Tuning a minibinder against a mismatch-specific DNA glycosylase

The starting design is a 63-residue minibinder with three helices, set against a mismatch-specific DNA glycosylase from Micrococcales. Every structure and binding outcome here is computed, and none is measured.

Target sequence: MLPDLLAPGLRAVFCGTAPGLASAARGHYYAGPGNRFWPFLHEAGIVPEPLGPEDDSRVLAHGIGLTDLVKTLAQSHDRGLPYDVPALAAKVAAHRPAWIAFTSKEAGMQAARWLGRPRPGLGEQGWTFEGARVFVLPSPSGRNQGRAAYDGRATRLAWWSELGRLLG

Starting binder sequence: SRPLTAAEARRAEALLRQLHERGYVDEFWAMASREFREDPDFDPGSDLAVFRLLEKFFRLKAQ

In silico complex, binder last:
Amino acid sequence: MLPDLLAPGLRAVFCGTAPGLASAARGHYYAGPGNRFWPFLHEAGIVPEPLGPEDDSRVLAHGIGLTDLVKTLAQSHDRGLPYDVPALAAKVAAHRPAWIAFTSKEAGMQAARWLGRPRPGLGEQGWTFEGARVFVLPSPSGRNQGRAAYDGRATRLAWWSELGRLLG
Amino acid sequence: SRPLTAAEARRAEALLRQLHERGYVDEFWAMASREFREDPDFDPGSDLAVFRLLEKFFRLKAQ
């Protein structure tokens, strides 16, 4: 439903599980009402200017790529292995980003399982994915808020800001 | 509410294809945005809620 936004040598590729139906209907990444992806990118210092869903193709100019583990909604519900981690691995090997940032624990867990590793916590991982460094972010979805803590930090933005510092 | 069933996901994809191929994206989103504002029970982060709006949109188009 949403095309990959990839180029060689990116600072980071952000990878979620699958597009939400609102984002798919709008034709832009992270376009569901209440989603904090775009505000977090700017607030974390990852991009120098505020961007919105309609600007999603412009992330490449900032060294940022976007993809998902599942490219269709039917694939995510019809298959016994709904997440296509081998396809992601091929994309990362081909484009050689410095980082891959999973935009939820679920997305990070799928990559870890594929590598035979235990379920990851939030933050920088001690392992690489096809040569890329790995960070697991708390989901920017509006449905992932109001918690007392996110793996020991008070806010989701604290984790997004940590990634921003690491990207330099 | 609940995740889509596999059958609902397949139908949602078919409706999304029609939405994009026929150039209805802006029109649909205008309707959807109004529904989200006017009904406090709609959860715009719910795929089921958005799916029901896709079905409604195309039902109205067929009239």

The binder's helix 1 runs from the target's L73, A74 and H77 across to its L21, A24 and A25. Helix 2 covers the target's A22, R26 and P33, helix 3 meets its L21, and the loop between them reaches its R143. Each round mutates the parent, meaning the best design so far, and is judged against it.

What does L4→K do in the loop before helix 1?

Prediction: The variant is predicted to bind worse. The backbone of L4 hydrogen bonds to the target's H77, whereas lysine only grazes the target's H77 and D78. The binder's R10 also loses its salt bridge to D78, and its L16 and L54 leave the target's L21, suggesting a shift that extends beyond the loop.

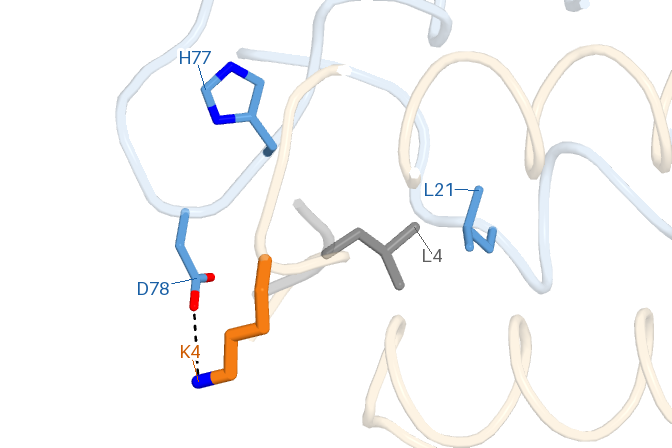
L4→K near the target's L21, H77 and D78, with the old side chain gray, the new one orange and target residues blue. Throughout, dashed lines are the polar contacts of just the one model drawn; the description keeps to bonds found in a majority of the models.

How does D43→F fare in the loop between helices 2 and 3?

Prediction: Predicted affinity decreases sharply. The aspartate only brushes the target's R143, and with phenylalanine the complex has no reliable arrangement. A small, charged residue may suit this loop better than an oily ring.

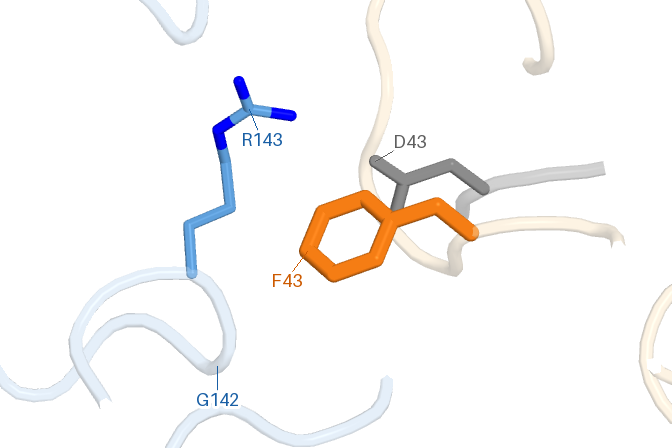
D43→F with the target's G142 and R143.

And what of D43→W at the same position?

Prediction: It scores below the parent. Tryptophan reaches the target's A22 and P33, but the binder's L4 loses its hydrogen bond to the target's H77, and its A9 leaves L73 and H77. The ring seems to gain its contacts by unseating the other end of the interface.

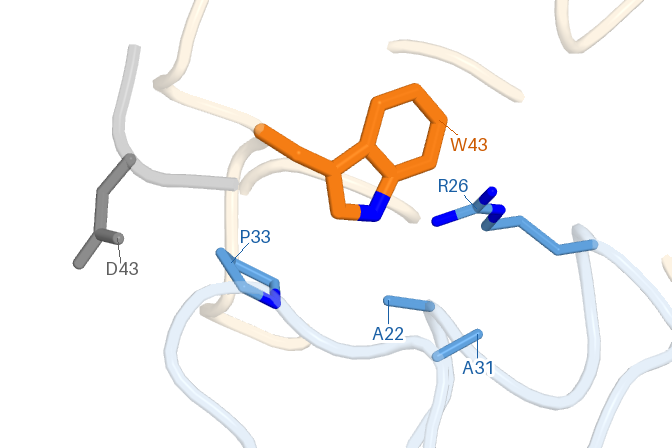
D43→W with the target's A22, R26, A31 and P33, the old binder laid onto the new pose.

What happens when L4→A is paired with A12→E in helix 1?

Prediction: The pair is predicted to bind much more weakly, and its placement is uncertain. In the parent, A12 rests against the target's L21, a plausibly poor neighbor for a carboxylate. Shortening L4, beside the target's H77, could also contribute.

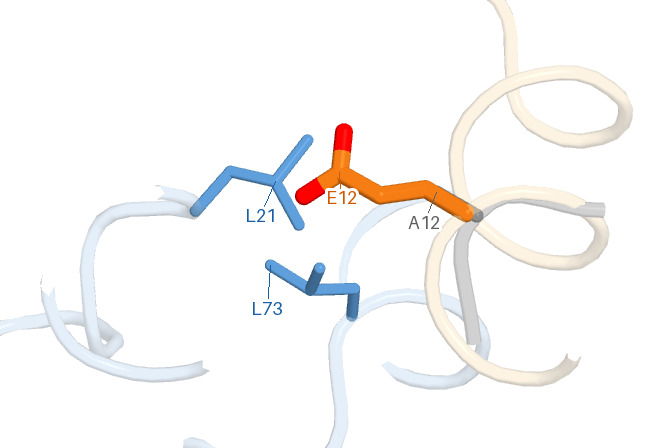
A12→E with the target's L21 and L73, the variant laid onto the earlier design's pose.

How does the design respond to E13→D in helix 1 with A32→M in helix 2?

Prediction: Predicted affinity increases greatly, and this becomes the parent. The shorter D13 gives up glutamate's hydrogen bonds to the backbone of the target's L73 and A74. M32, however, lies against the target's A22 and P33, where alanine had no lasting contact, and the binder's F36 and P40 engage the target's R143. Methionine filling a nonpolar gap is an attractive explanation, though neither mutation is tested alone.

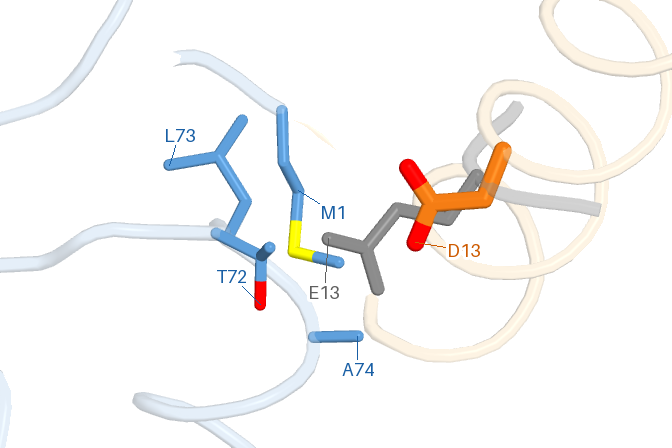
E13→D with the target's M1, T72, L73 and A74.

What follows from M32→Q together with F51→L in helix 3?

Prediction: The variant scores level with the parent, which stays. Glutamine keeps contact with the target's P33 but not its A22, and position 51 hardly meets the target's L21 either way. Length and flexibility may matter more at position 32 than a fully nonpolar tip.

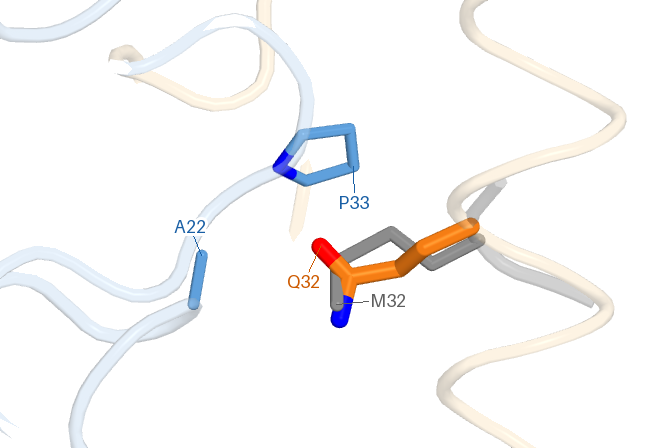
M32→Q with the target's A22 and P33.

What do A6→H in helix 1 and V25→L in helix 2 bring?

Prediction: This design is predicted to bind more weakly. H6 loses alanine's faint contact with the target's H77. L25 adds the target's A25 to valine's contact with R26, and the binder's D26 forms a salt bridge to that arginine. Yet the binder's L19 and F28 leave the target's A25, and its H20 loses a hydrogen bond to A24, so leucine may be crowding out its neighbors.

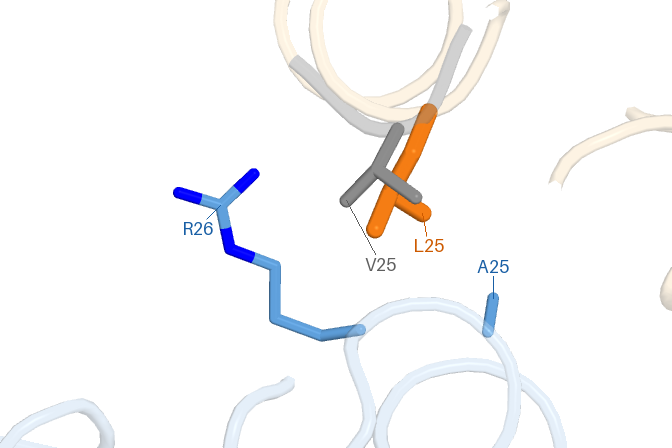
V25→L with the target's A25 and R26.

What is the effect of D47→A in helix 3?

Prediction: Predicted affinity decreases. Aspartate sits against the target's L21 and hydrogen bonds to its backbone. Alanine cannot make that bond and scarcely reaches the leucine, which probably explains the loss.

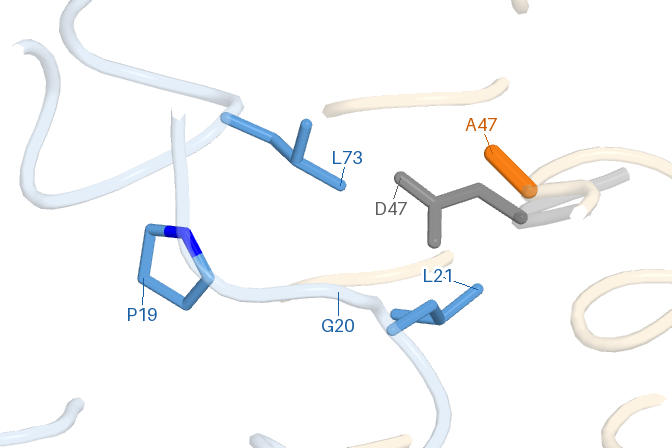
D47→A with the target's P19, G20, L21 and L73.

Where do D13→L and, in helix 2, W29→A lead?

Prediction: The pair is predicted to bind more tightly and is carried forward. Leucine meets the target's M1, L73 and A74, a nonpolar patch that aspartate hardly used. A29 retains contact with the target's R26 but gives up tryptophan's reach to A31, G32 and P33, while the binder's M32 now also touches R26. Better matching at position 13, more room for methionine, or both could be responsible.

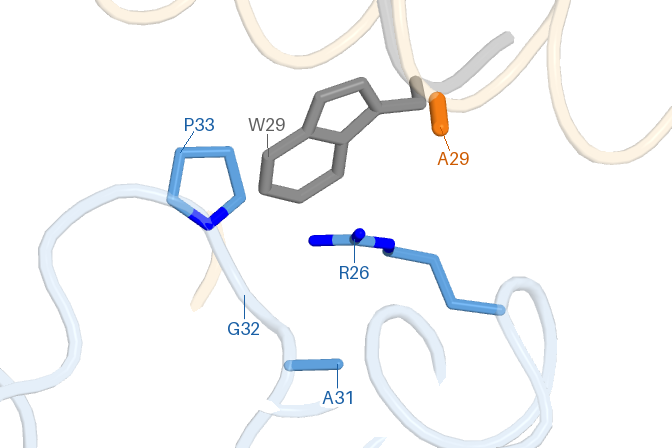
W29→A with the target's R26, A31, G32 and P33.

What comes of combining A6→S with V25→T?

Prediction: Predicted affinity is about unchanged, so the parent stays. Serine skims the target's H77 as alanine does, and threonine, shaped much like valine, still leans on the target's R26. New hydrogen bonds from the backbone of the binder's P40 and F42 to the target's R143 bring no evident benefit.

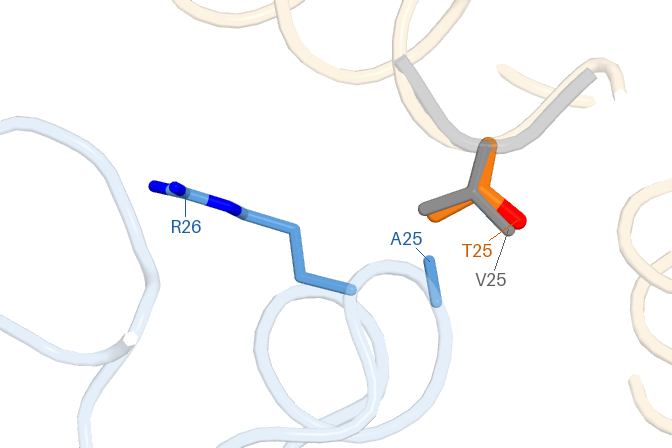
V25→T with the target's A25 and R26.

How does A9→V in helix 1 compare?

Prediction: It is predicted to bind better and becomes the parent. Alanine touches the target's H77, while valine spans L73, A74 and H77. The binder's D47 also gains a hydrogen bond to H77, although its L13 leaves A74. With only one mutation, the credit goes to valine, which likely fills this partly nonpolar space more completely.

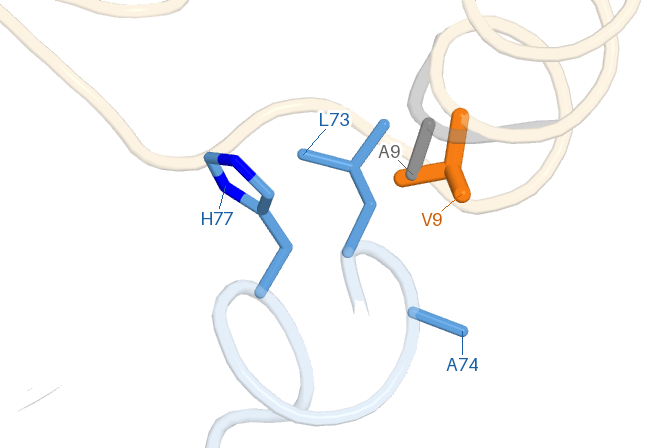
A9→V with the target's L73, A74 and H77.

What does adding a hydroxyl do, with F36→Y in helix 2?

Prediction: The two designs score alike, and the parent is kept. Tyrosine preserves the ring's contacts with the target's P33 and G34 and extends to its R143, which also hydrogen bonds to the backbone of the binder's D39. Again, extra contact with this arginine adds little.

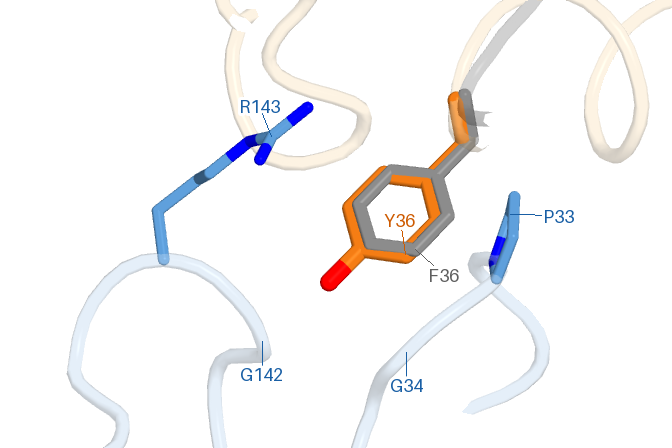
F36→Y with the target's P33, G34, G142 and R143.

How about H20→R in helix 1 alongside D47→N?

Prediction: The variant is predicted to bind about as well as the parent and does not replace it. Arginine loses histidine's hydrogen bonds to the backbone of the target's A24 and A25. Asparagine drops the bond to the target's H77 but keeps the one to L21, suggesting that hydrogen bonding matters more than charge here. New contacts, including a backbone bond from the binder's L4 to the target's S76, may offset the losses.

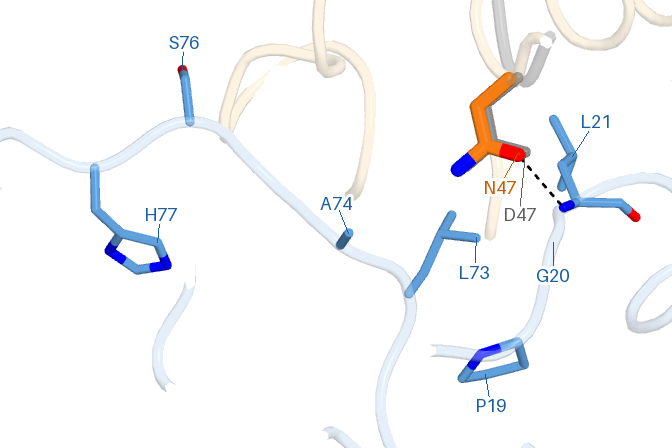
D47→N with the target's P19, G20, L21, L73, A74, S76 and H77.

What happens with M32→F?

Prediction: Phenylalanine is predicted to bind far worse, and no dependable pose emerges. Methionine fits among the target's A22, R26 and P33. Since glutamine was tolerated earlier, the likely problem is a broad, rigid ring where a slender chain can bend to fit.

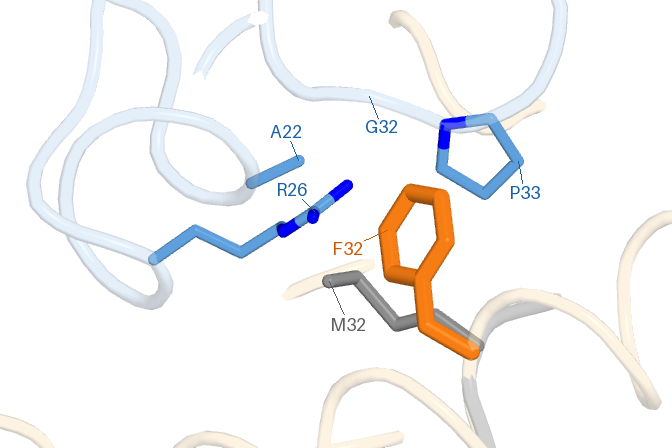
M32→F with the target's A22, R26, G32 and P33, the variant laid onto the earlier design's pose.

What results from L16→F in helix 1 plus F36→E?

Prediction: The pair scores far below the parent, without a trustworthy placement. In the parent, L16 nestles among the target's L21, A24 and A25, and F36 covers its P33 and G34. Crowding the first site or swapping a ring for a charge at the second could each be costly.

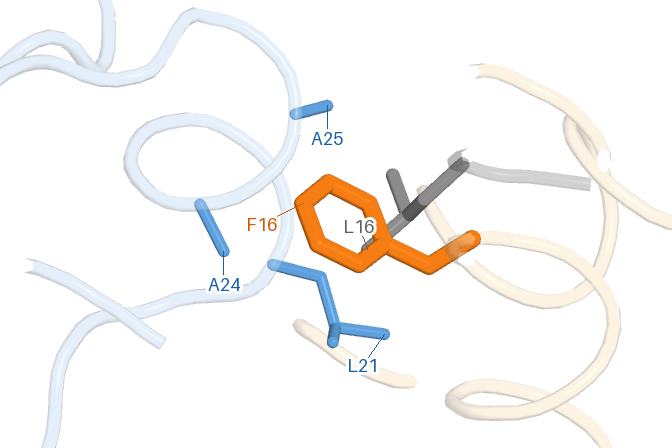
L16→F with the target's L21, A24 and A25.

How do the neighboring loop mutations P3→S and L4→N perform?

Prediction: Together they are predicted to bind worse. P3 and L4 both lie against the target's H77, whereas serine makes no stable contact and asparagine merely brushes the target's D78. The backbone bond to H77 goes, as does V9's contact with it, so the polar pair seems to loosen the hold on this histidine.

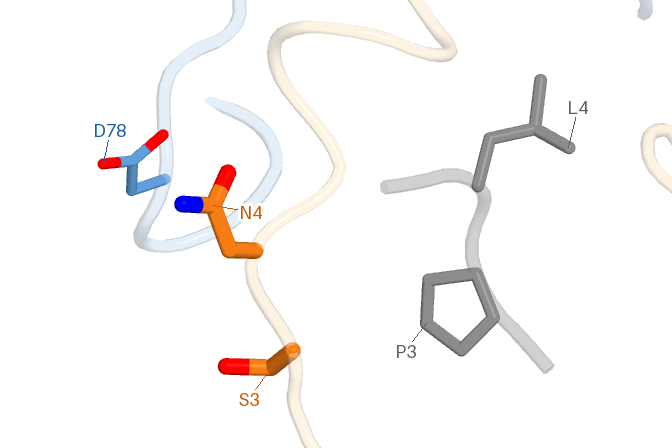
P3→S and L4→N with the target's D78, the old binder laid onto the new pose.

What do L4→Y and F51→N do together?

Prediction: Predicted affinity decreases steeply. Tyrosine abandons the target's H77 and only grazes its L21, and the binder's D47 loses H77 too. N51 makes closer contact with L21 than phenylalanine did. Losing H77 fits the earlier changes at position 4, but removing the ring at 51 might also disturb the binder's fold.

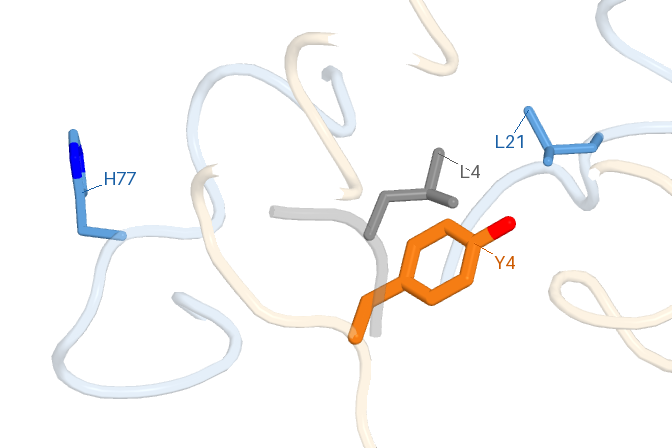
L4→Y with the target's L21 and H77.

How does A12→I fare with P44→R in the loop before helix 3?

Prediction: This variant is predicted to bind much more weakly. Isoleucine adds the target's L73 to the contact with L21, but the binder's V9 loses L73. Arginine largely gives up proline's contact with the target's P33, and the binder's M32 leaves P33 as well. Crowding at position 12 and lost loop rigidity are both possible causes.

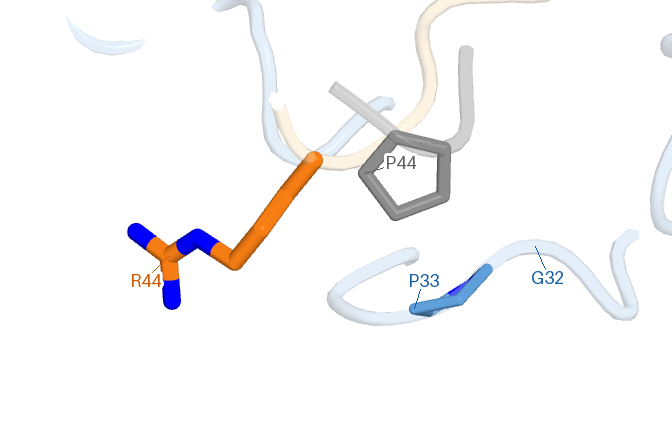
P44→R with the target's G32 and P33.

The best design overall is the parent established by A9→V. It differs from the start by A9→V, E13→L (by way of aspartate), W29→A and A32→M, and it is predicted to bind far better, with a confidently modelled interface.

Final binder sequence: SRPLTAAEVRRALALLRQLHERGYVDEFAAMMSREFREDPDFDPGSDLAVFRLLEKFFRLKAQ

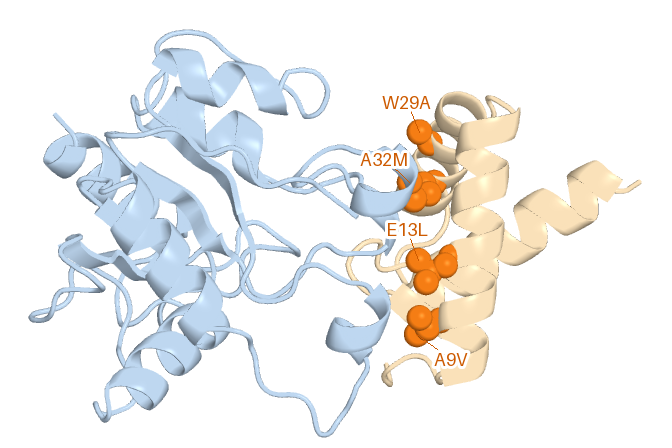
The whole final complex, with the target pale blue, the binder pale orange and side chains that differ from the start as orange spheres.

For this target, the predictions favor modestly sized nonpolar side chains along helix 1: V9 and L13 by the target's L73, and A12 and L16 by its L21. The binder's P3 and L4 hold the target's H77, and every variant replacing L4 scores lower. On helix 2, the predictions favor a long, flexible residue at 32, such as methionine, and a ring at 36, which join the loop's P44 around the target's P33. Position 29 can be small, and valine or threonine suits 25. Position 47 appears to need a side chain that hydrogen bonds to the backbone of the target's L21, such as aspartate or asparagine.

The clearest things to avoid are aromatic rings at binder positions 32 and 43, lysine at 4 and alanine at 47. Paired mutations also cast doubt on larger residues at 12, 16 and 25 and on charges at 36 and 44. Extra bonds to the target's R143 offer little predicted gain by themselves, and a new contact is a poor trade when it displaces the binder from the target's A25, P33 or H77.